The target is a cupin domain-containing protein from Flavobacteriaceae, possibly one domain of it: MYAIAIDNTIAQQPFDGLQIEHLVKTPSLEILSISLARDTVFPKHISPKDVHLVVLEGSIDFYIENQIVTLTVQQHFGFSKGVEHWVKANTDAKFLIIR

The starting nanobody, numbered sequentially along its chain: QVQLQESGGGSVQAGGSLKLSCAASGRSISNDLIGWFRQAPGQDREFVATIYRDGITFYADSVKGRFTISRDNAKNTGYLQMNSLKPEDTAVYYCAARDENLYSVAGFEFYWGQGTQVTVSS

All structures and binding changes described here were computed, not measured, and reflect how a structure prediction model rated each variant's interface.

## Design 1

The first replacements were Y52F in CDR2 and F108Y in CDR3. Binder Y52 had hydrogen-bonded to target D61 and Y63 and rested against Y63 and K88, while F108 lay on target T70.

The pair was predicted to be strongly damaging, and no reliable complex emerged. Phenylalanine lacks the hydroxyl that tyrosine uses for hydrogen bonding, a plausible cost at position 52, although the hydroxyl added at 108 may also have mattered. The starting nanobody remained the baseline.

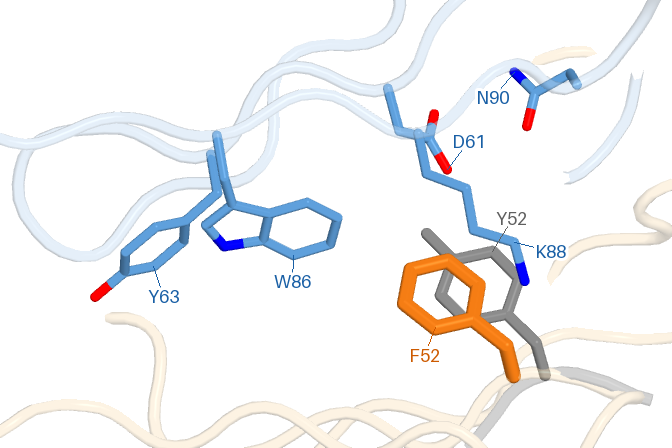
Y52F beside target D61, Y63 and K88, with the old side chain gray, the new one orange and target residues blue. These views use one predicted model apiece and draw its polar contacts as dashes; some don't hold up in repeat predictions, and the text doesn't count them.

## Design 2

T50I and F58P in CDR2 came with G107A and F108Y in CDR3. Binder T50 had hydrogen-bonded to target Y63, and F58 sat against target V41, Y63, W86 and K88. F108 touched target T70, and G107 had no consistent partner.

Predicted binding was greatly reduced, with no dependable pose. Isoleucine cannot form threonine's side-chain hydrogen bond, and proline removes an aromatic surface while constraining the backbone. Either could have disrupted recognition of target Y63.

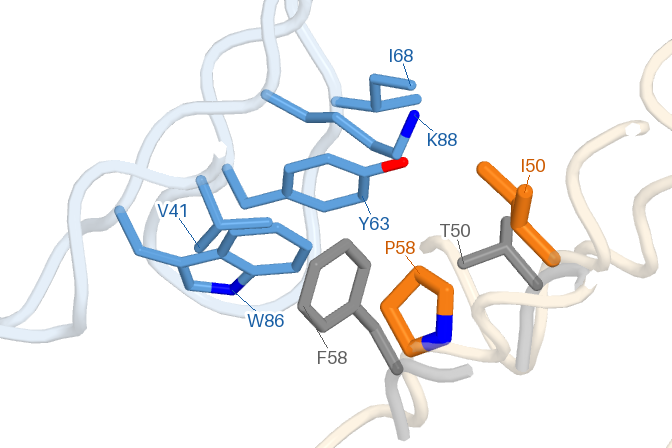
F58P and T50I near target V41, Y63, W86 and K88.

## Design 3

Next came T50E, R53K, F58Y and S104Y. Binder T50 and F58 had both engaged target Y63, R53 lay near the like-charged target R38, and S104 made no lasting contact.

The predicted effect was sharply negative, and the model could not place the binder with confidence. Glutamate and tyrosine may have brought unwelcome bulk and polarity to the aromatic patch around target Y63, but the individual effects could not be separated.

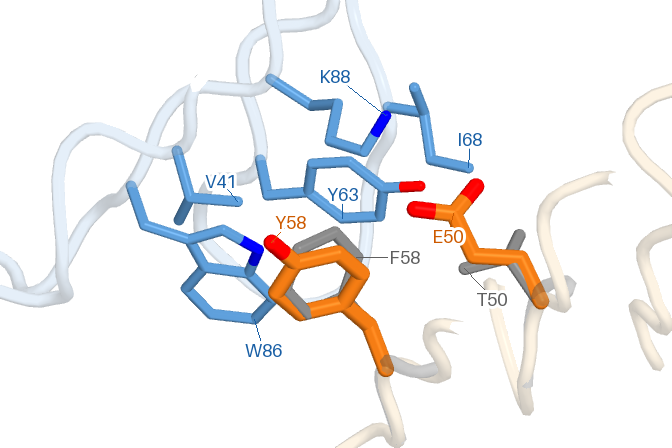
F58Y and T50E, overlaid on the baseline pose, near target Y63, I68 and W86.

## Design 4

S104N, V105A, F108L and E109Q all lay in CDR3. Binder F108 had rested on target T70 and V105 grazed T72, whereas S104 and E109 had no regular partners.

This combination was computed to be favorable and became the baseline. L108 settled against target T72, and the other three new residues made no persistent contact. A flexible leucine may have suited the threonine-bearing strand better than a rigid ring, though changes in loop shape or charge could equally have contributed.

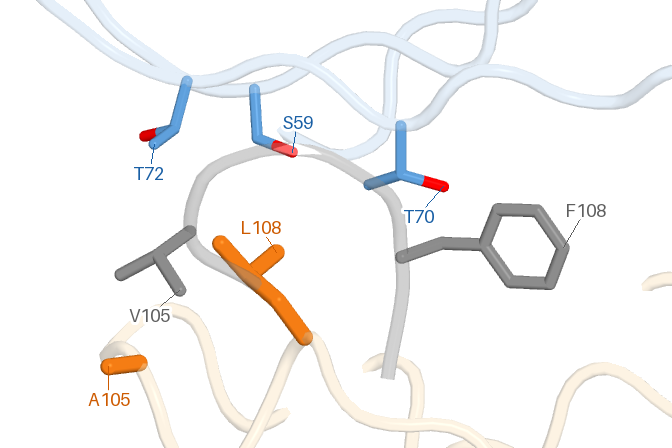
F108L and V105A near target S59, T70 and T72, with the old binder overlaid on the new pose.

## Design 5

Y59F in CDR2 was paired with L108H. Binder Y59 had only brushed target W86, while L108 leaned on target T72.

Predicted binding was essentially unchanged, and the baseline was kept. F59 still brushed W86, and H108 made only faint contact with target T70. Unless the two effects cancelled, neither the hydroxyl at 59 nor close packing at 108 was essential.

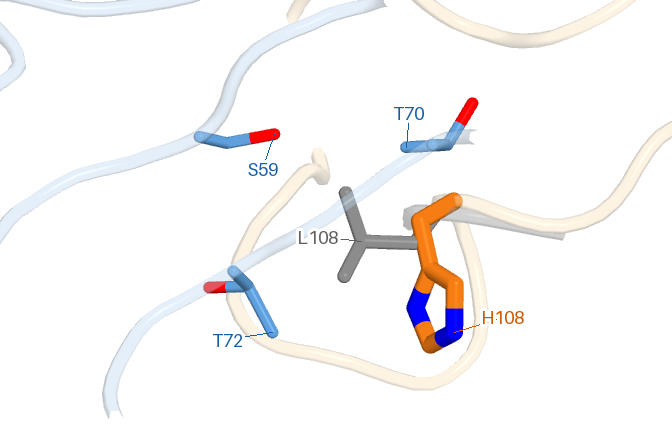
L108H beside target S59, T70 and T72.

## Design 6

The replacements here were F58L and E100K. Binder F58 had nestled among target V41, Y63, W86 and K88. In CDR3, E100 made a backbone hydrogen bond with target R38 and lay near the similarly negative D39.

Together they were predicted to be highly deleterious, leaving no trustworthy pose. Leucine is hydrophobic but has no flat face to offer the target's aromatic rings. Lysine, meanwhile, may have exchanged repulsion from D39 for repulsion from R38.

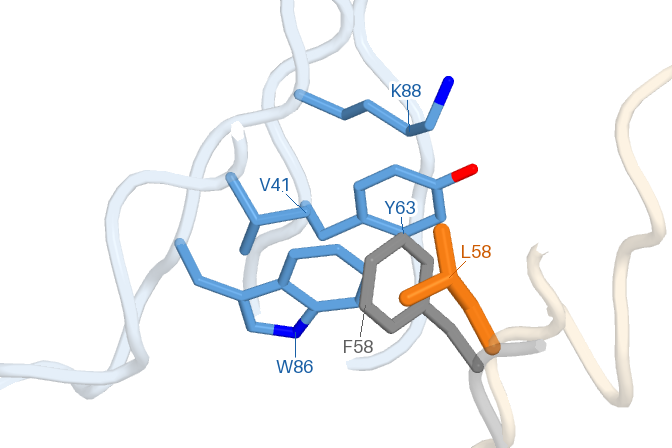
F58L among target V41, Y63, W86 and K88.

## Design 7

I56T and T57I in CDR2 accompanied E100Q and Y103N in CDR3. Binder I56 had lain against target K88, and T57 had no stable contact. E100 bonded to target R38 near D39, and Y103 covered target N90 and T91.

The predicted effect was positive, and all four were carried forward. T56 kept the packing on K88 and added a hydrogen bond, while I57 remained unengaged. Q100 hydrogen-bonded to N90, and N103 moved against target G58, with a backbone hydrogen bond to T72.

Elsewhere, binder Y52 gained packing on target D61, and R53 reached target R38 and the N90 backbone. Hydrogen bonds from binder E46 to target N66 and from binder N101 to target R38 disappeared. The new polar contacts and the removal of a negative charge near D39 were plausible sources of the gain.

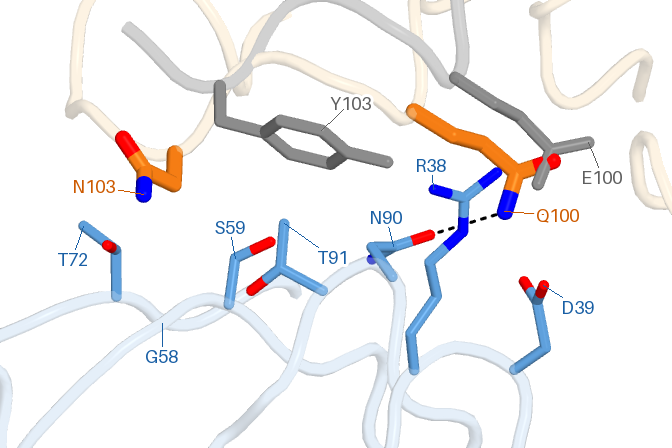
Y103N and E100Q near target R38, D39, G58, T72 and N90.

## Design 8

This design combined Y52R, T56Q, F58Y and L108V. Binder Y52 had hydrogen-bonded to target D61 and Y63, and together with T56 and F58 it surrounded target K88. L108 lay along target S59, T70, L71 and T72.

The set was computed to be very unfavorable and gave no credible complex. Arginine might have paired with target D61, but it also brought positive charge toward K88, just as that lysine's other two neighbors were altered.

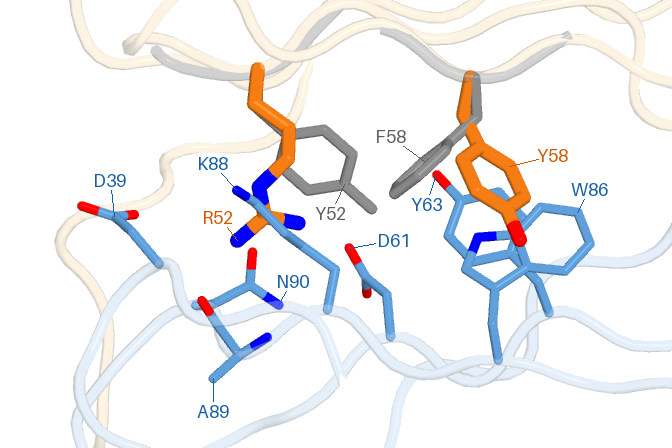
Y52R and F58Y, overlaid on the baseline pose, near target D61, Y63, W86 and K88.

## Design 9

R53Q was joined by R98S, N101H and N103T. Binder R53 had contacted target R38, D39 and N90. In CDR3, R98 formed a salt bridge with target D61 and hydrogen bonds with T70 and N90. N101 skimmed target T91, and N103 met target G58 and T72.

Predicted binding fell steeply, and the pose became uncertain. Serine is too short and uncharged to reproduce R98's network, and glutamine could not preserve R53's salt bridge to D39, so lost charge pairing was a likely contributor.

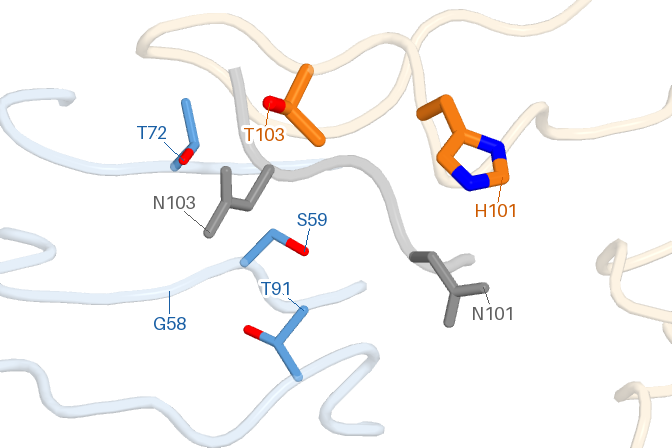
N103T and N101H, overlaid on the baseline pose, near target G58, T72 and T91.

## Design 10

L33I in CDR1 was tested with F58W. Binder L33 had lightly touched target D61, and F58 occupied the patch formed by target V41, Y63, W86 and K88.

The pair was predicted to be damaging. I33 made only glancing contacts with target D61 and Y63. W58 kept Y63 and W86 but traded V41 and K88 for K44. In the framework, binder R45 and F47 lost their backbone hydrogen bonds to target Q67 and N66, and F47 left W86, although binder D61 gained a backbone bond to N66. The larger ring may have shifted the binder out of register.

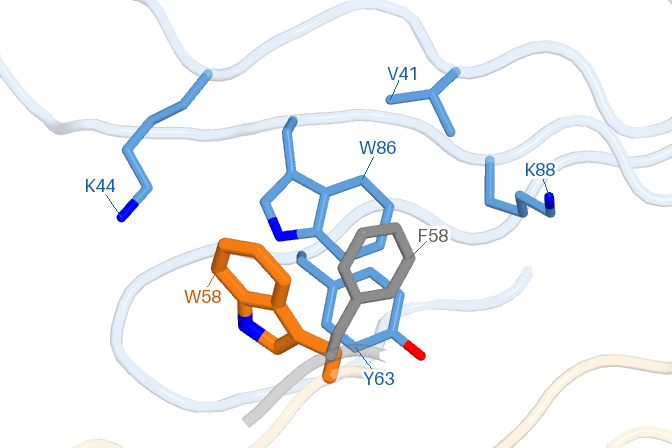
F58W among target V41, K44, Y63, W86 and K88.

## Design 11

L33F was combined with L102G in CDR3. Both binder leucines had been marginal contacts, L33 with target D61 and L102 with target S59.

These replacements were predicted to be advantageous and entered the baseline. F33 lightly touched target D61, Y63 and I68, and G102 formed a backbone hydrogen bond with target R38. Binder R53 lost its packing on R38, and both R53 and Q100 lost their bonds to target N90. Glycine may have let the loop turn toward R38, but this mixed exchange of contacts did not fully explain the gain.

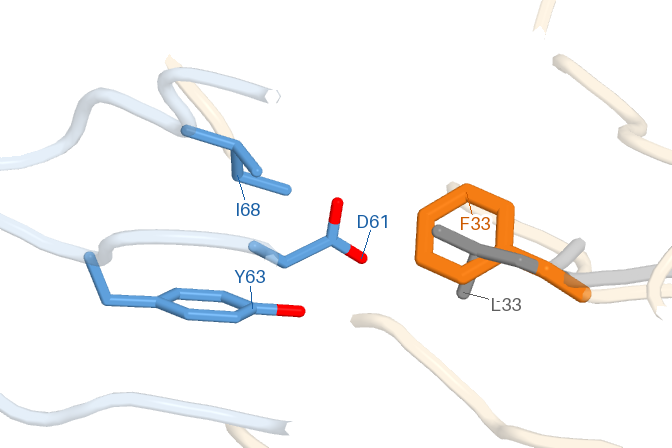
L33F beside target D61, Y63 and I68.

## Design 12

F33W came with Y52R, D54G and T56V. Binder F33 had grazed target D61, Y63 and I68, and Y52 bonded to the first two. D54, though close to the negative target D39, formed a salt bridge with target K88, to which T56 also hydrogen-bonded.

The computed effect was severely negative, with no convincing pose. Target K88 was probably left poorly matched, since its acidic partner and a bonding hydroxyl were removed while a positive arginine was introduced nearby.

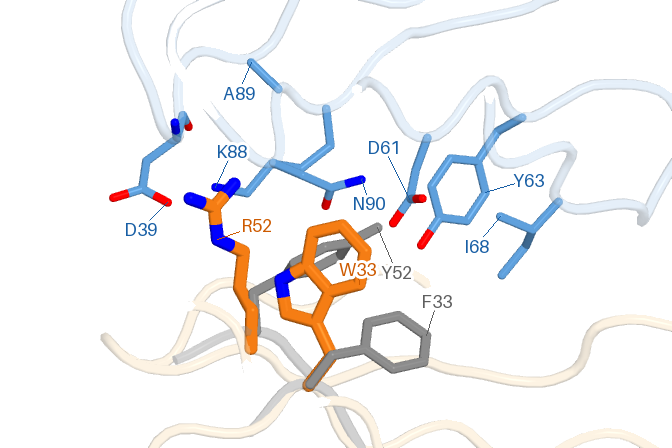
Y52R and F33W, overlaid on the baseline pose, near target D61, Y63, I68 and K88.

## Design 13

F58M was made alongside Q100L, G102L and N103T. Binder F58 had contacted target V41, Y63, W86 and K88. Q100 and G102 made backbone hydrogen bonds with target R38, and N103 bonded to the backbone of target D92.

Predicted binding was much reduced. M58 retained its other partners but not K88, L100 merely brushed target N90, L102 had no steady partner, and T103 rested on target T91. Binder F33 gained packing on target I68, while F47 lost W86. Weaker aromatic packing and the loss of CDR3's bonds to R38 and D92 could both have been responsible.

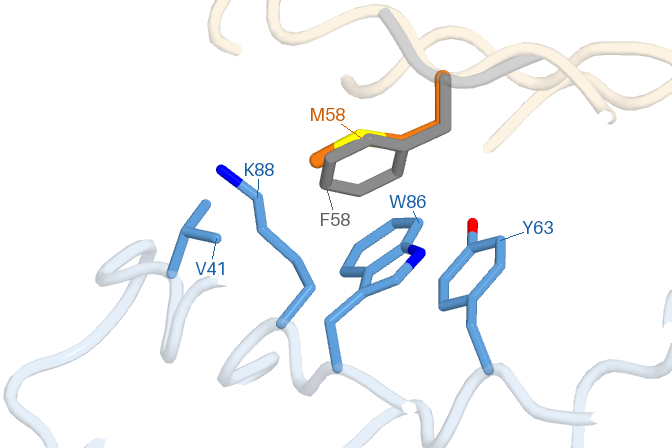
F58M among target V41, Y63, W86 and K88.

## Design 14

Y52H was grouped with N101P, N104D and L108E. Binder Y52 had hydrogen-bonded to target D61 and Y63, and L108 lay on target T70 and T72. N101 and N104 were only just in touch with target R38 and T91, respectively.

The outcome was computed to be unfavorable. H52 packed against target D61, Y63 and K88 and kept the bond to Y63, but not the one to D61. P101 met target N90 and binder R53 regained R38, while D104 and E108 found no lasting partners. Histidine's shorter reach and the two unpaired acids were possible causes.

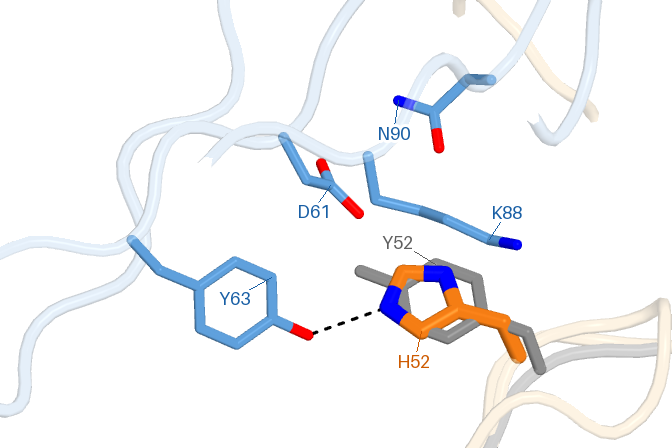
Y52H beside target D61, Y63, K88 and N90.

## Design 15

The replacements were D54N, F58Y, N103G and N104D. Binder D54 had paired with target K88, and F58 adjoined the same lysine in the aromatic patch. N103 bonded to the target D92 backbone, and N104 skirted target T91.

They were predicted to be strongly deleterious, and no pose was well supported. Neutralizing position 54 would relieve repulsion from target D39 but sacrifice the salt bridge. F58Y had also appeared in two earlier poor outcomes, suggesting, without proving, that its hydroxyl fitted badly.

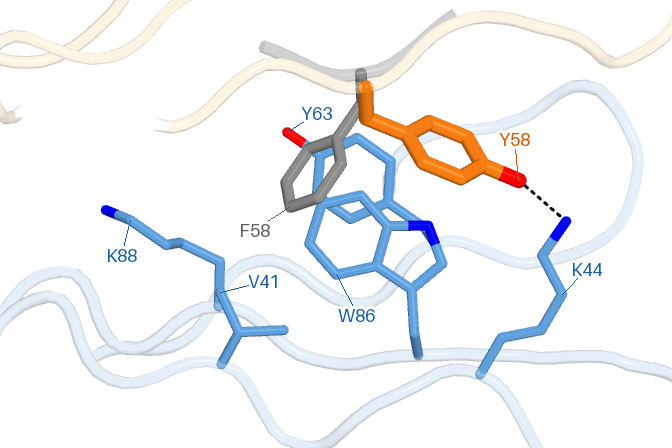
F58Y among target V41, K44, Y63, W86 and K88.

## Design 16

F33Y, Y52F, T56A and R98Y spanned all three CDRs. Binder F33 had brushed target D61, Y52 hydrogen-bonded to it, and R98 formed a salt bridge with it. T56 bonded to target K88.

Predicted binding dropped drastically, with no reliable placement of the binder. Target D61 stood to lose both of its established polar partners, which tyrosines at other positions apparently could not replace.

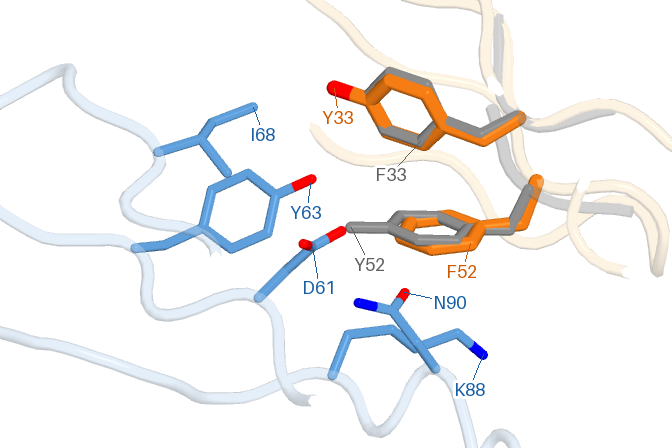
Y52F and F33Y, overlaid on the baseline pose, near target D61, Y63, I68 and K88.

## Design 17

F33Y and R98Y were then tested as a pair. Binder F33 had lain loosely by target D61, Y63 and I68, while R98 linked target D61, T70 and N90.

The predicted effect was strongly negative, again without a dependable complex. These two were therefore disruptive even with Y52 and T56 intact. Losing arginine's charge and hydrogen bonds seemed the likelier cause, though F33Y could not be excluded.

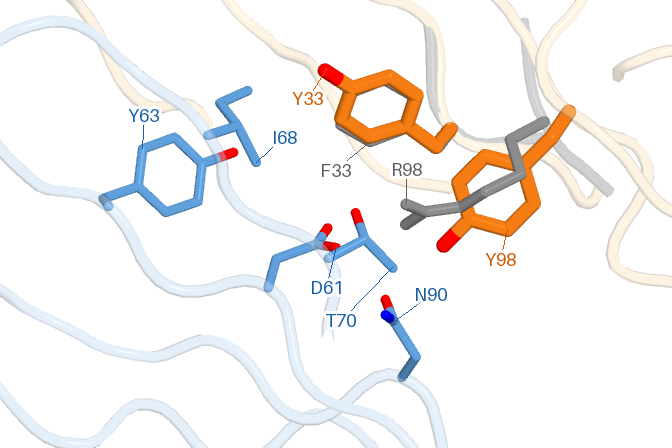
R98Y and F33Y, overlaid on the baseline pose, near target D61, Y63, T70 and N90.

## Design 18

Y52W was combined with R98H, G102S and N103K. Binder Y52 and R98 had converged on target D61, while G102 and N103 hydrogen-bonded to target R38 and D92, respectively.

This set was computed to be highly unfavorable and left the binding mode unresolved. Tryptophan cannot put a donor where tyrosine holds its hydroxyl, and histidine is shorter than arginine and mostly neutral, so the network around D61 probably suffered.

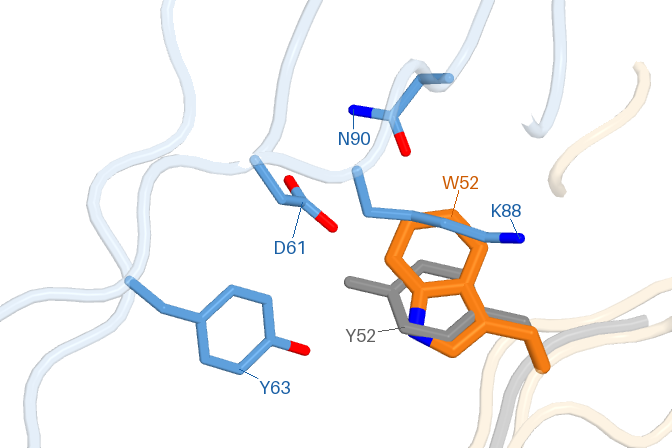
Y52W, overlaid on the baseline pose, near target D61, Y63, K88 and N90.

## Design 19

Y52L and D54E came with G102Y and L108G. Binder Y52 had bonded to target D61 and Y63, and D54 to target K88. G102 met target R38 through its backbone, and L108 covered target T70 and T72.

The combination was predicted to be very damaging and yielded no believable pose. Leucine offered neither the ring nor the hydroxyl of Y52. A longer acid near target D39 and altered CDR3 flexibility may have added to the cost.

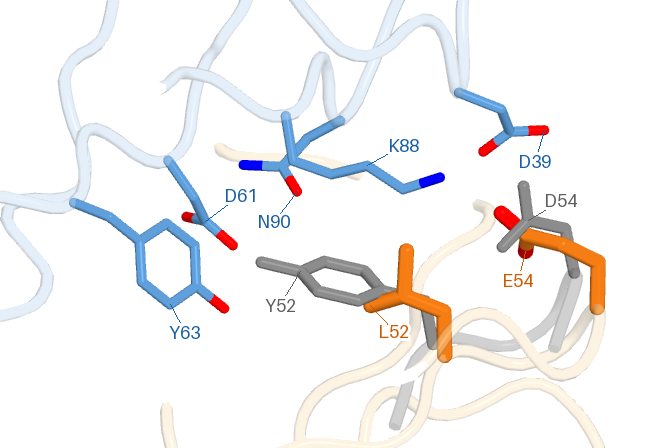
Y52L and D54E, overlaid on the baseline pose, near target D39, D61, Y63 and K88.

## The best design and its lessons

Design 11 was the best overall, with predicted binding greatly improved over the start and a confidently modelled interface. It carried L33F, I56T, T57I, E100Q, L102G, Y103N, S104N, V105A, F108L and E109Q.

Its sequence: QVQLQESGGGSVQAGGSLKLSCAASGRSISNDFIGWFRQAPGQDREFVATIYRDGTIFYADSVKGRFTISRDNAKNTGYLQMNSLKPEDTAVYYCAARDQNGNNAAGLQFYWGQGTQVTVSS

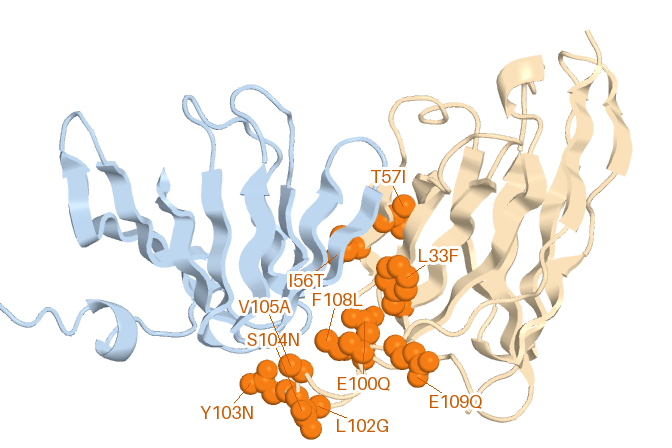
The final complex, with the target pale blue, the binder pale orange and side chains that differ from the start as orange spheres.

The predictions favored a binder that kept its aromatic core and charge pairs. Binder F58 covered target V41, Y63, W86 and K88, while Y52 and R98 together engaged target D61. Every design that replaced any of these three fared worse, though always alongside other replacements. Binder T50 supplied a hydroxyl for target Y63, and target K88 was well matched by an acid at 54 and a threonine at 56. The untested framework residues F37, R45, E46 and F47 held the target's N66 to I68 segment.

Gains came with changes around that core: phenylalanine at 33, neutral glutamine at 100, glycine at 102 near target R38, asparagine at 103 and leucine at 108, where histidine also appeared tolerated. The predictions argued against resizing F58 or adding a hydroxyl to it, against stripping polar partners from target D61 or K88, and, more tentatively, against placing bulky residues at 102 or unpaired acids in CDR3.